Biochemist: The target is a DUF4314 domain-containing protein from Streptococcus: MNYKIKNEIKKKYPIGSIIKLIKMDDPYAPPIGTIGKIVDIDDIGSLLIRWENGSSLRVTAYDDKIEIVKSF

The starting binder is an antibody Fv: VH: QVQLVQSGAEVKKPGASVKVSCKAFGYDILLFNMHWVRQAPGQGLEWVGWIQYHGGETNYAQKFQGRVTMTRDTSISTAYMELSRLRSDDTAVYYCARLTLYPVDPESNTYWGQGTMVTVSS VL: DIQMTQSPSSVSASVGDRVTIACRASQSITDDLNWYQQRPGKAPQLLIYAATSLQSGVPSRFSGSGSGTDFTLTINSLQPEDFATYYCQQHDSDPWTFGGGTKLEIK

Modelled complex:
């Protein structure tokens, strides 16, 4: 179950992609436009991001919005 | 226009401290990390550390740990690096730099200050 | 700390030549490698980020390749303004570390 969801998210958001934050409704969110790198995906489909500003917040596909600015 | 303007050259004796300033023009220093890099005469580049724009956390190269402090004063758009207990091998040009991990577009370009020569001699 | 080994330390070349510069990391840094150009008396300038991506405004005669531990900067058809010192630099982990530099001199 989690494996199928995780694979579909990996196809849309490949690990190693450089992304820009578009929307995150969290009081501790990085500013809109913050750049990060997708480093992993957890078992519930959240993206682990190495954010430029040092934040540890994950991106959830349900609530948050990102834009891929470079894929490798 | 983005620009980083550093304080003037310093001559110090061993055991003293130096505080180098880096004034930012054309952007908000709370939106980008600030790095400090030094270069001894005729030598290569050496990373000293950074201050992250989120929360102002700092990380220093181990050889400077305990001797360097990086700060900022947002009211005057200025970053600082203070190095204490100076020795002759701290003689170098010290650069501040707005470096980004992934400069994928023009808004995330990198910029360097002009450098500040710090000379430590007896 | 990640050691960055750069070779050669200097190279003598003519305008129009093709030059390659190698950089090796002591452990995998994936593609978290930058190349900088530094002219005498000036601050460094970014040429290549993410091992292969040209920074905005950098001429296409510059290219980067590699991933993991072995990286190369290539300059095709050298121009007079290309005679400078070149540094690789990793940002995979703190501390950020630079290669020792490669001085490119006119022959």
């Amino acid at each position: 179950m989690n494996y199928k969801i995780k694979n579909e998210i990996k196809k849309k958001y490949p690990i190693g992609s450089i992304i820009k934050l578009i929307k995150m409704d969290d009081p501790y969110a990085p500013p809109i436009g913050t750049i990060g790198k997708i480093v992993d995906i957890d078992d519930i489909g959240s993206l682990l991001i190495r954010w430029e500003n040092g934040s540890s917040l994950r991106v959830t596909a349900y609530d948050d919005k990102i834009e891929i600015v470079k894929s490798f | 226009q983005v620009q980083l303007v550093q304080s003037g050259a310093e001559v110090k004796k061993p055991g003293a401290s130096v505080k180098v300033s880096c004034k930012a023009f054309g952007y908000d220093i709370l939106l980008f990390n600030m790095h400090w890099v030094r270069q001894a005469p005729g030598q290569g580049l050496e990373w000293v550390g950074w201050i992250q724009y989120h929360g102002g956390e700092t990380n220093y190269a181990q050889k400077f740990q305990g001797r360097v402090t990086m700060t900022r004063d947002t009211s005057i758009s200025t970053a600082y690096m203070e190095l204490s207990r100076l020795r002759s091998d701290d003689t170098a040009v010290y650069y501040c730099a707005r470096l980004t991990l992934y400069p994928v577009d023009p808004e995330s370009n990198t910029y360097w200050g002009q450098g500040t020569m710090v000379t430590v001699s007896s | 700390d990640i050691q960055m080994t750069q070779s050669p330390s200097s190279v003598s070349a003519s305008v129009g030549d093709r030059v390659t510069i190698a950089c090796r990391a002591s452990q995998s840094i994936t593609d978290d490698l930058n190349w900088y150009q530094q002219r005498p008396g000036k601050a460094p300038q970014l040429l290549i980020y993410a091992a292969t991506s040209l920074q905005s405004g950098v001429p296409s005669r510059f290219s980067g390749s590699g991933s993991g531990t072995d990286f190369t900067l290539t300059i095709n058809s050298l121009q007079p303004e290309d005679f400078a010192t070149y540094y690789c630099q990793q940002h995979d982990s703190d501390p950020w570390t630079f290669g020792g530099g490669t001085k490119l001199e006119i022959k």

Where do they meet?

Structural biologist: Binding is judged here from computed structures, so neither the poses nor the outcomes are measurements. HC and LC mark the antibody's heavy and light chains, each numbered sequentially; unprefixed residues are the target's. HC CDR3 lies against strand residues I18, I35, G36 and K37, while HC CDR1 and CDR2 meet the loops carrying P31, E52 and N53. Aspartates in LC CDR1 pair with K37 and R50. Each candidate is built on and compared with the best design so far, the template.

Biochemist: What happens with HC Y53F and HC H54Q together?

Structural biologist: Both original CDR2 residues rest against N53, and HC Y53 also touches P31 and hydrogen-bonds to T34. The modelled interface improves greatly, and this becomes the template. HC F53 has no lasting contact, but HC Q54 hydrogen-bonds to N53 and the A29 backbone. Nearby, the HC L30 backbone bonds to N53, and HC L31 settles against P31 and T34. A flexible amide may suit the gap between these loops, though neither substitution can be credited alone.

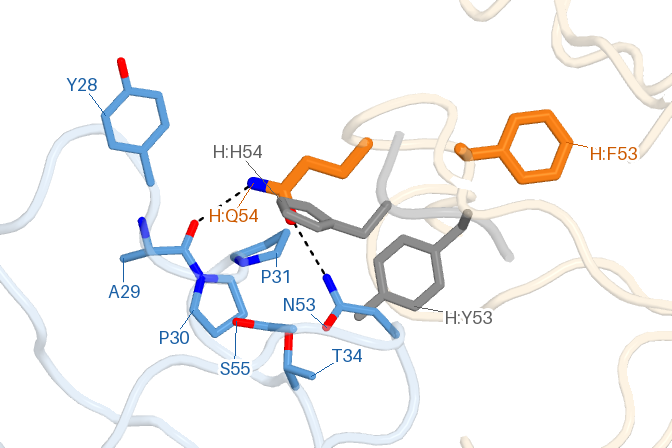
HC Y53F and HC H54Q near target A29, P31, T34 and N53, with old side chains gray, new ones orange and target residues blue. In every panel, a dashed line is a polar contact in that particular model; the text goes by what most predictions agree on, which may be fewer bonds.

Biochemist: And LC D92E?

Structural biologist: This CDR3 aspartate only grazes R50. Predicted binding is essentially unchanged, so the template stays. The glutamate hydrogen-bonds to R50 through its backbone, which probably makes the extra side-chain length irrelevant.

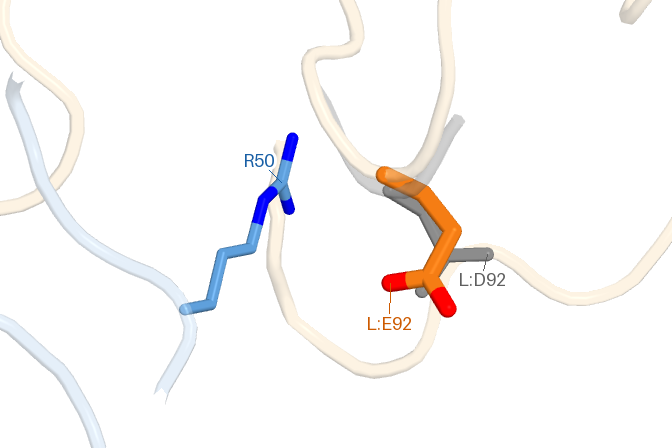
LC D92E beside target R50.

Biochemist: What about a ring there, LC D92F?

Structural biologist: That removes the charge from the same marginal contact with R50. It is predicted to be neutral and is not kept. Phenylalanine makes the same backbone bond as glutamate, suggesting that this position needs no acid.

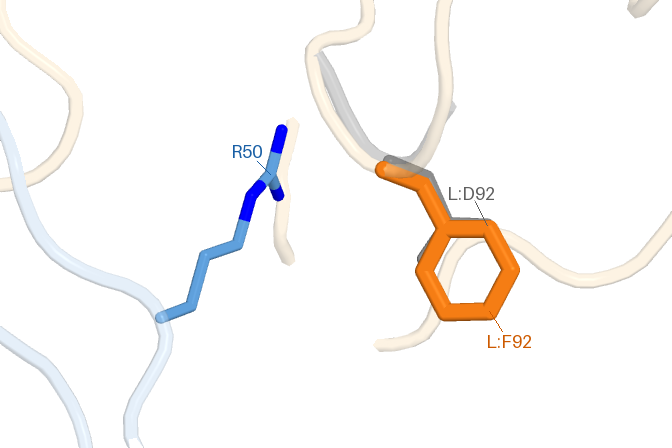
LC D92F beside target R50.

Biochemist: How does HC F32T with HC Y102N fare?

Structural biologist: HC F32 in CDR1 leans on E52. HC Y102 in CDR3 covers I18, I35, G36, K37 and E52, and its backbone bonds to E52. Predicted binding is about the same, and the template stands. The threonine just brushes E52 and N53, and the asparagine keeps only I35. New contacts may compensate: HC N33 pairs backbones with E52, HC W50 meets G54, and HC Q54 reaches P31.

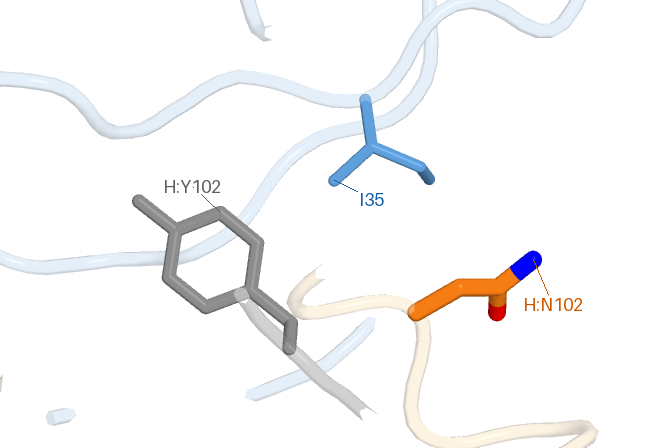
HC Y102N near target I35, with the old binder laid onto the new pose.

Biochemist: What does HC Q54W do?

Structural biologist: It replaces the glutamine bonded to A29 and N53. Predicted binding is improved, making this the template. The tryptophan spreads over P30, P31, N53 and S55, and HC L31 reaches G33. Proline rings are good partners for an indole, which may outweigh losing the glutamine's bonds, an HC Q52 bond to N53 and the LC D32 salt bridge to K37.

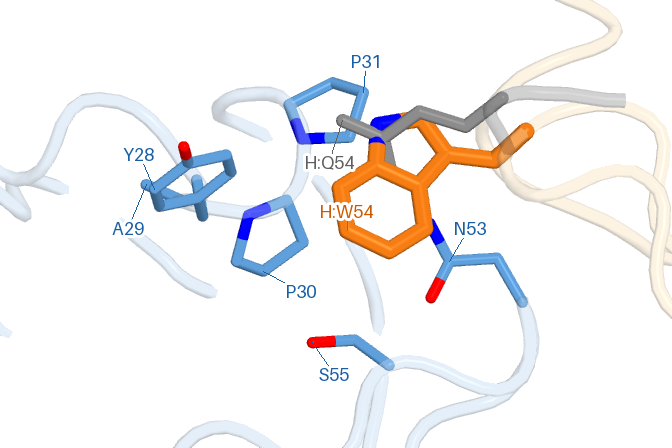
HC Q54W among target A29, P30, P31, N53 and S55.

Biochemist: And HC L101F, in CDR3?

Structural biologist: The leucine lies against R50 and E52, with a backbone bond to E52. The modelled interface deteriorates, so leucine stays. Phenylalanine keeps those contacts and LC D32 regains K37, but HC F32 loses E52 and HC W54 loses N53. The larger ring may nudge neighbouring loops out of place.

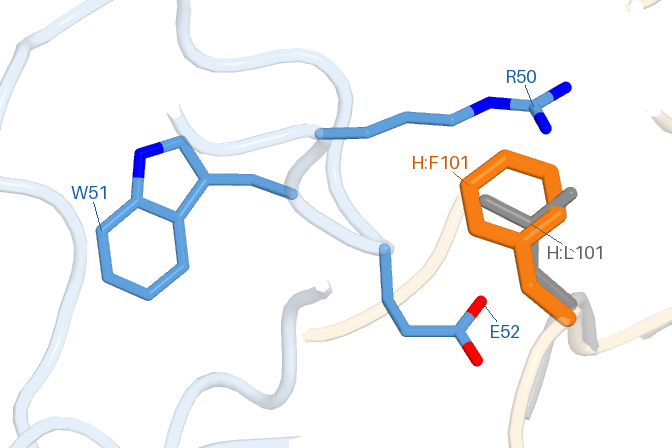
HC L101F next to target R50, W51 and E52.

Biochemist: What comes of LC D31E?

Structural biologist: This CDR1 aspartate forms a salt bridge with K37. Lengthening it is predicted to be harmless, with no gain to carry forward. The glutamate finds no stable partner, so that bridge appears dispensable here.

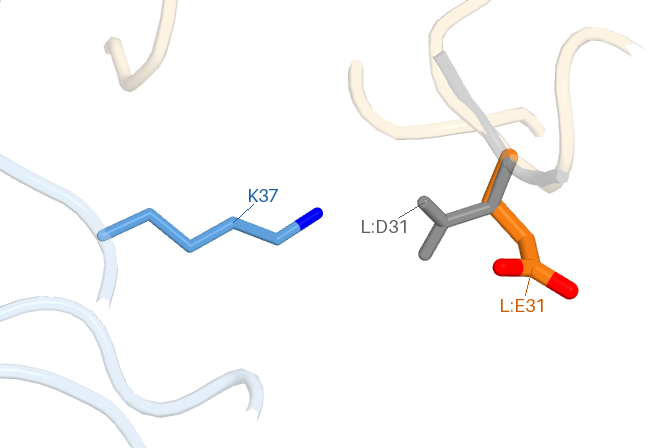
LC D31E near target K37.

Biochemist: How about HC N33Y?

Structural biologist: The CDR1 asparagine sits against N53. The substitution is predicted to be strongly deleterious and is dropped. Tyrosine touches E52, N53 and G54, and salt bridges form from HC D105 to K20 and from LC D32 to K37. These gains don't explain the result; perhaps the ring is too bulky beside this loop.

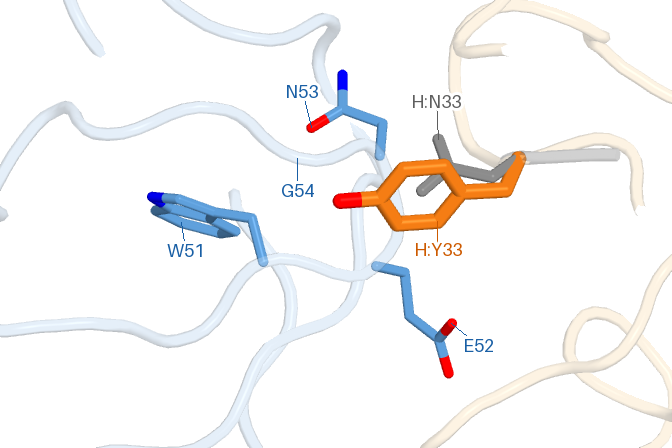
HC N33Y alongside target W51, E52, N53 and G54.

Biochemist: What about HC P103I with LC W96L?

Structural biologist: Neither CDR3 residue consistently touches the target. The pair is predicted to be beneficial and enters the template. The isoleucine only skims K70, and the leucine R50. Elsewhere, HC W50 meets G54, HC Q52 bonds to the N53 backbone and LC T30 bonds to K37, while HC W54 lets go of N53 and S55, and HC V104 of I18. Removing a rigid proline and a bulky indole may let the loops resettle, but their contributions can't be separated.

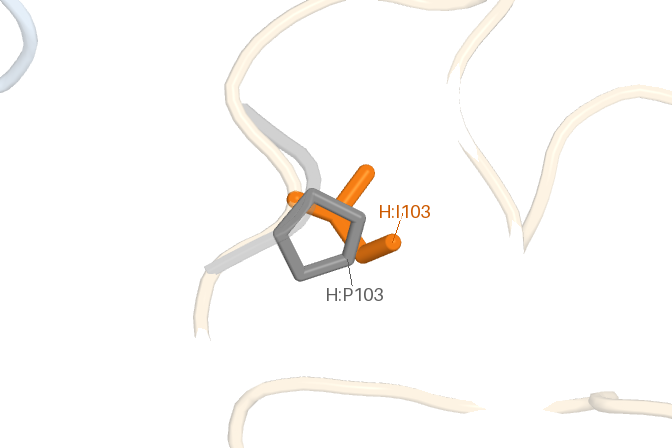
HC P103I, with no target residue close enough to be drawn.

Biochemist: And HC F32S?

Structural biologist: The phenylalanine still rests on E52. Predicted binding is reduced, and the template keeps its ring. Serine hardly reaches E52 or N53, and HC L30, HC W54 and HC L101 lose contacts with N53, P30 and R50, respectively. The ring may brace its neighbours in this template, although threonine is tolerated in the earlier candidate carrying HC Y102N.

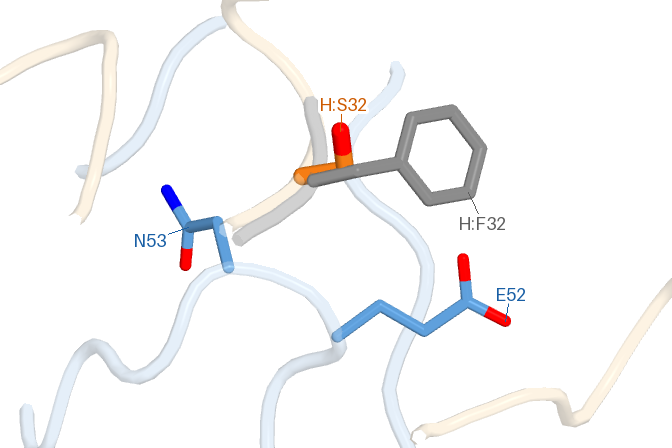
HC F32S beside target E52 and N53.

Biochemist: What is the effect of LC S93T?

Structural biologist: This CDR3 serine makes only glancing contact with R50. The change is predicted to be neutral and is left out. Threonine is just as peripheral, which probably explains why, even though HC L101 slips off R50.

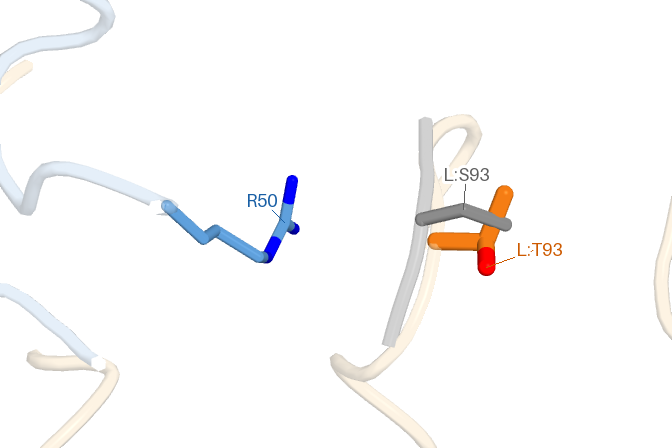
LC S93T near target R50.

Biochemist: And LC H91E, in the same loop?

Structural biologist: The histidine's backbone hydrogen-bonds to R50. The modelled interface deteriorates sharply, so histidine remains. Glutamate keeps that bond without adding a salt bridge. HC Y102 gains a bond to the R50 backbone, but LC T30 and LC D31 both lose K37. Another acid among the nearby aspartates may unsettle the LC loops.

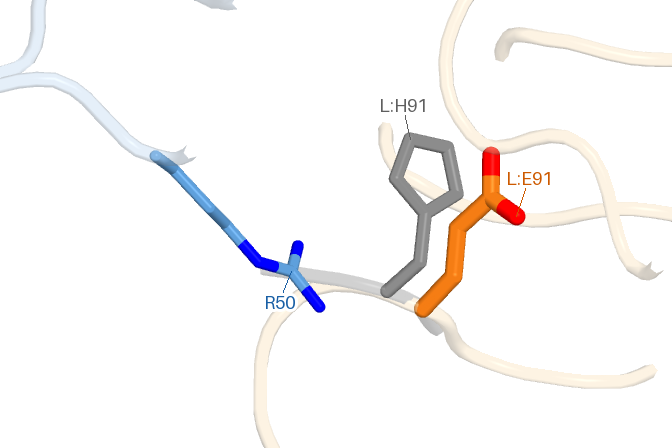
LC H91E beside target R50.

Biochemist: What does HC W54Q do in this template?

Structural biologist: The tryptophan now lies along Y28, A29, P30 and P31. Restoring glutamine is predicted to be helpful, and the candidate becomes the template. HC Q54 bonds to the A29 backbone and N53 while touching P31; HC N33 pairs backbones with E52, and HC V104 reaches I35. The preference has reversed with HC P103I and LC W96L present, possibly because tryptophan no longer spans both target loops, whereas glutamine does.

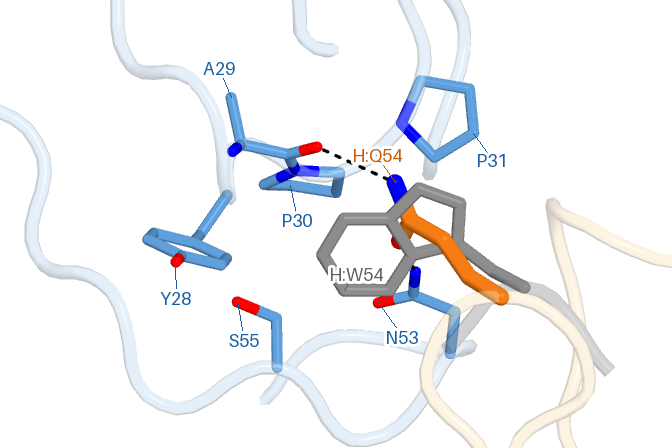
HC W54Q among target Y28, A29, P30, P31 and N53.

Biochemist: How does HC N33Y fare on this background?

Structural biologist: The asparagine touches N53 and has that backbone bond to E52. Predicted binding is greatly reduced, and the template holds. Tyrosine keeps the bond and covers E52, N53 and G54, and HC L31 pairs backbones with N53, but HC W50 loses G54. The same result in both backgrounds suggests crowding at this loop.

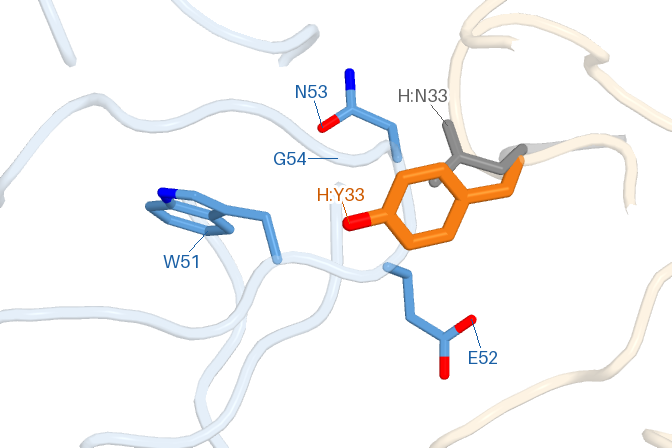
HC N33Y next to target W51, E52, N53 and G54.

Biochemist: What about HC E57N with LC D92Y?

Structural biologist: HC E57 in CDR2 just brushes G54, and the LC D92 backbone bonds to R50. Predicted binding is roughly unchanged, so neither is adopted. The asparagine has no regular partner, and tyrosine keeps the backbone bond. HC I103 loses a backbone bond to K70 and LC D31 its bridge to K37, apparently at little cost. Probably neither replaced side chain contributes much.

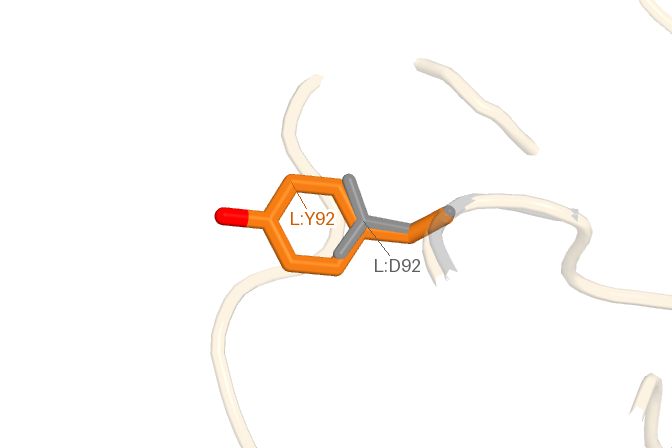
LC D92Y, with no target residue close enough to be drawn.

Biochemist: Which candidate is best overall?

Structural biologist: The one carrying HC Y53F, HC H54Q, HC P103I and LC W96L. Its interface is confidently modelled, and predicted binding is greatly improved over the start: VH: QVQLVQSGAEVKKPGASVKVSCKAFGYDILLFNMHWVRQAPGQGLEWVGWIQFQGGETNYAQKFQGRVTMTRDTSISTAYMELSRLRSDDTAVYYCARLTLYIVDPESNTYWGQGTMVTVSS VL: DIQMTQSPSSVSASVGDRVTIACRASQSITDDLNWYQQRPGKAPQLLIYAATSLQSGVPSRFSGSGSGTDFTLTINSLQPEDFATYYCQQHDSDPLTFGGGTKLEIK

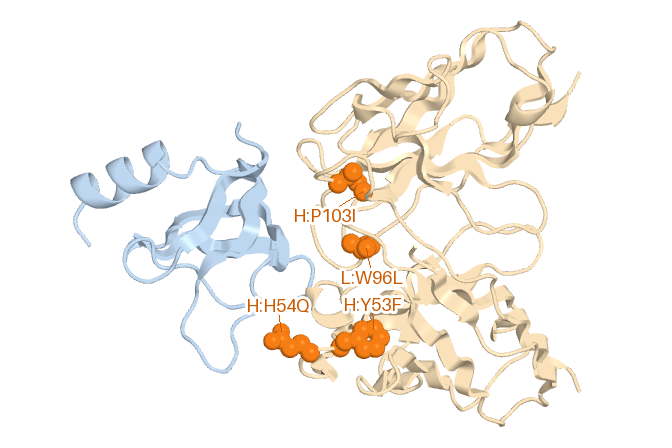
The whole final complex, with the target pale blue, the binder pale orange and side chains that differ from the start as orange spheres.

Biochemist: So what does this target want from a binder?

Structural biologist: The predictions favor a close fit around E52, N53 and G54, with backbone bonds from HC L30, HC N33, HC L101 and HC Y102. They prefer compact asparagine at HC 33, leucine at HC 101 and phenylalanine over serine at HC 32. HC 54 does best linking the P31 loop to N53, through glutamine once HC I103 and LC L96 are present. HC Y102 and HC V104 cover the hydrophobic patch around I35, though the tyrosine is replaceable in one paired substitution.

On the LC side, polar and acidic CDR1 residues meet K37, while R50 takes a salt bridge from LC D94 and backbone bonds from LC H91 and LC D92, where varied side chains are tolerated. The predictions argue most strongly against tyrosine at HC 33 and glutamate at LC 91, and also against phenylalanine at HC 101. Extra contacts or an acid near an arginine don't guarantee a better modelled interface, and a position's preference can change when other loops do.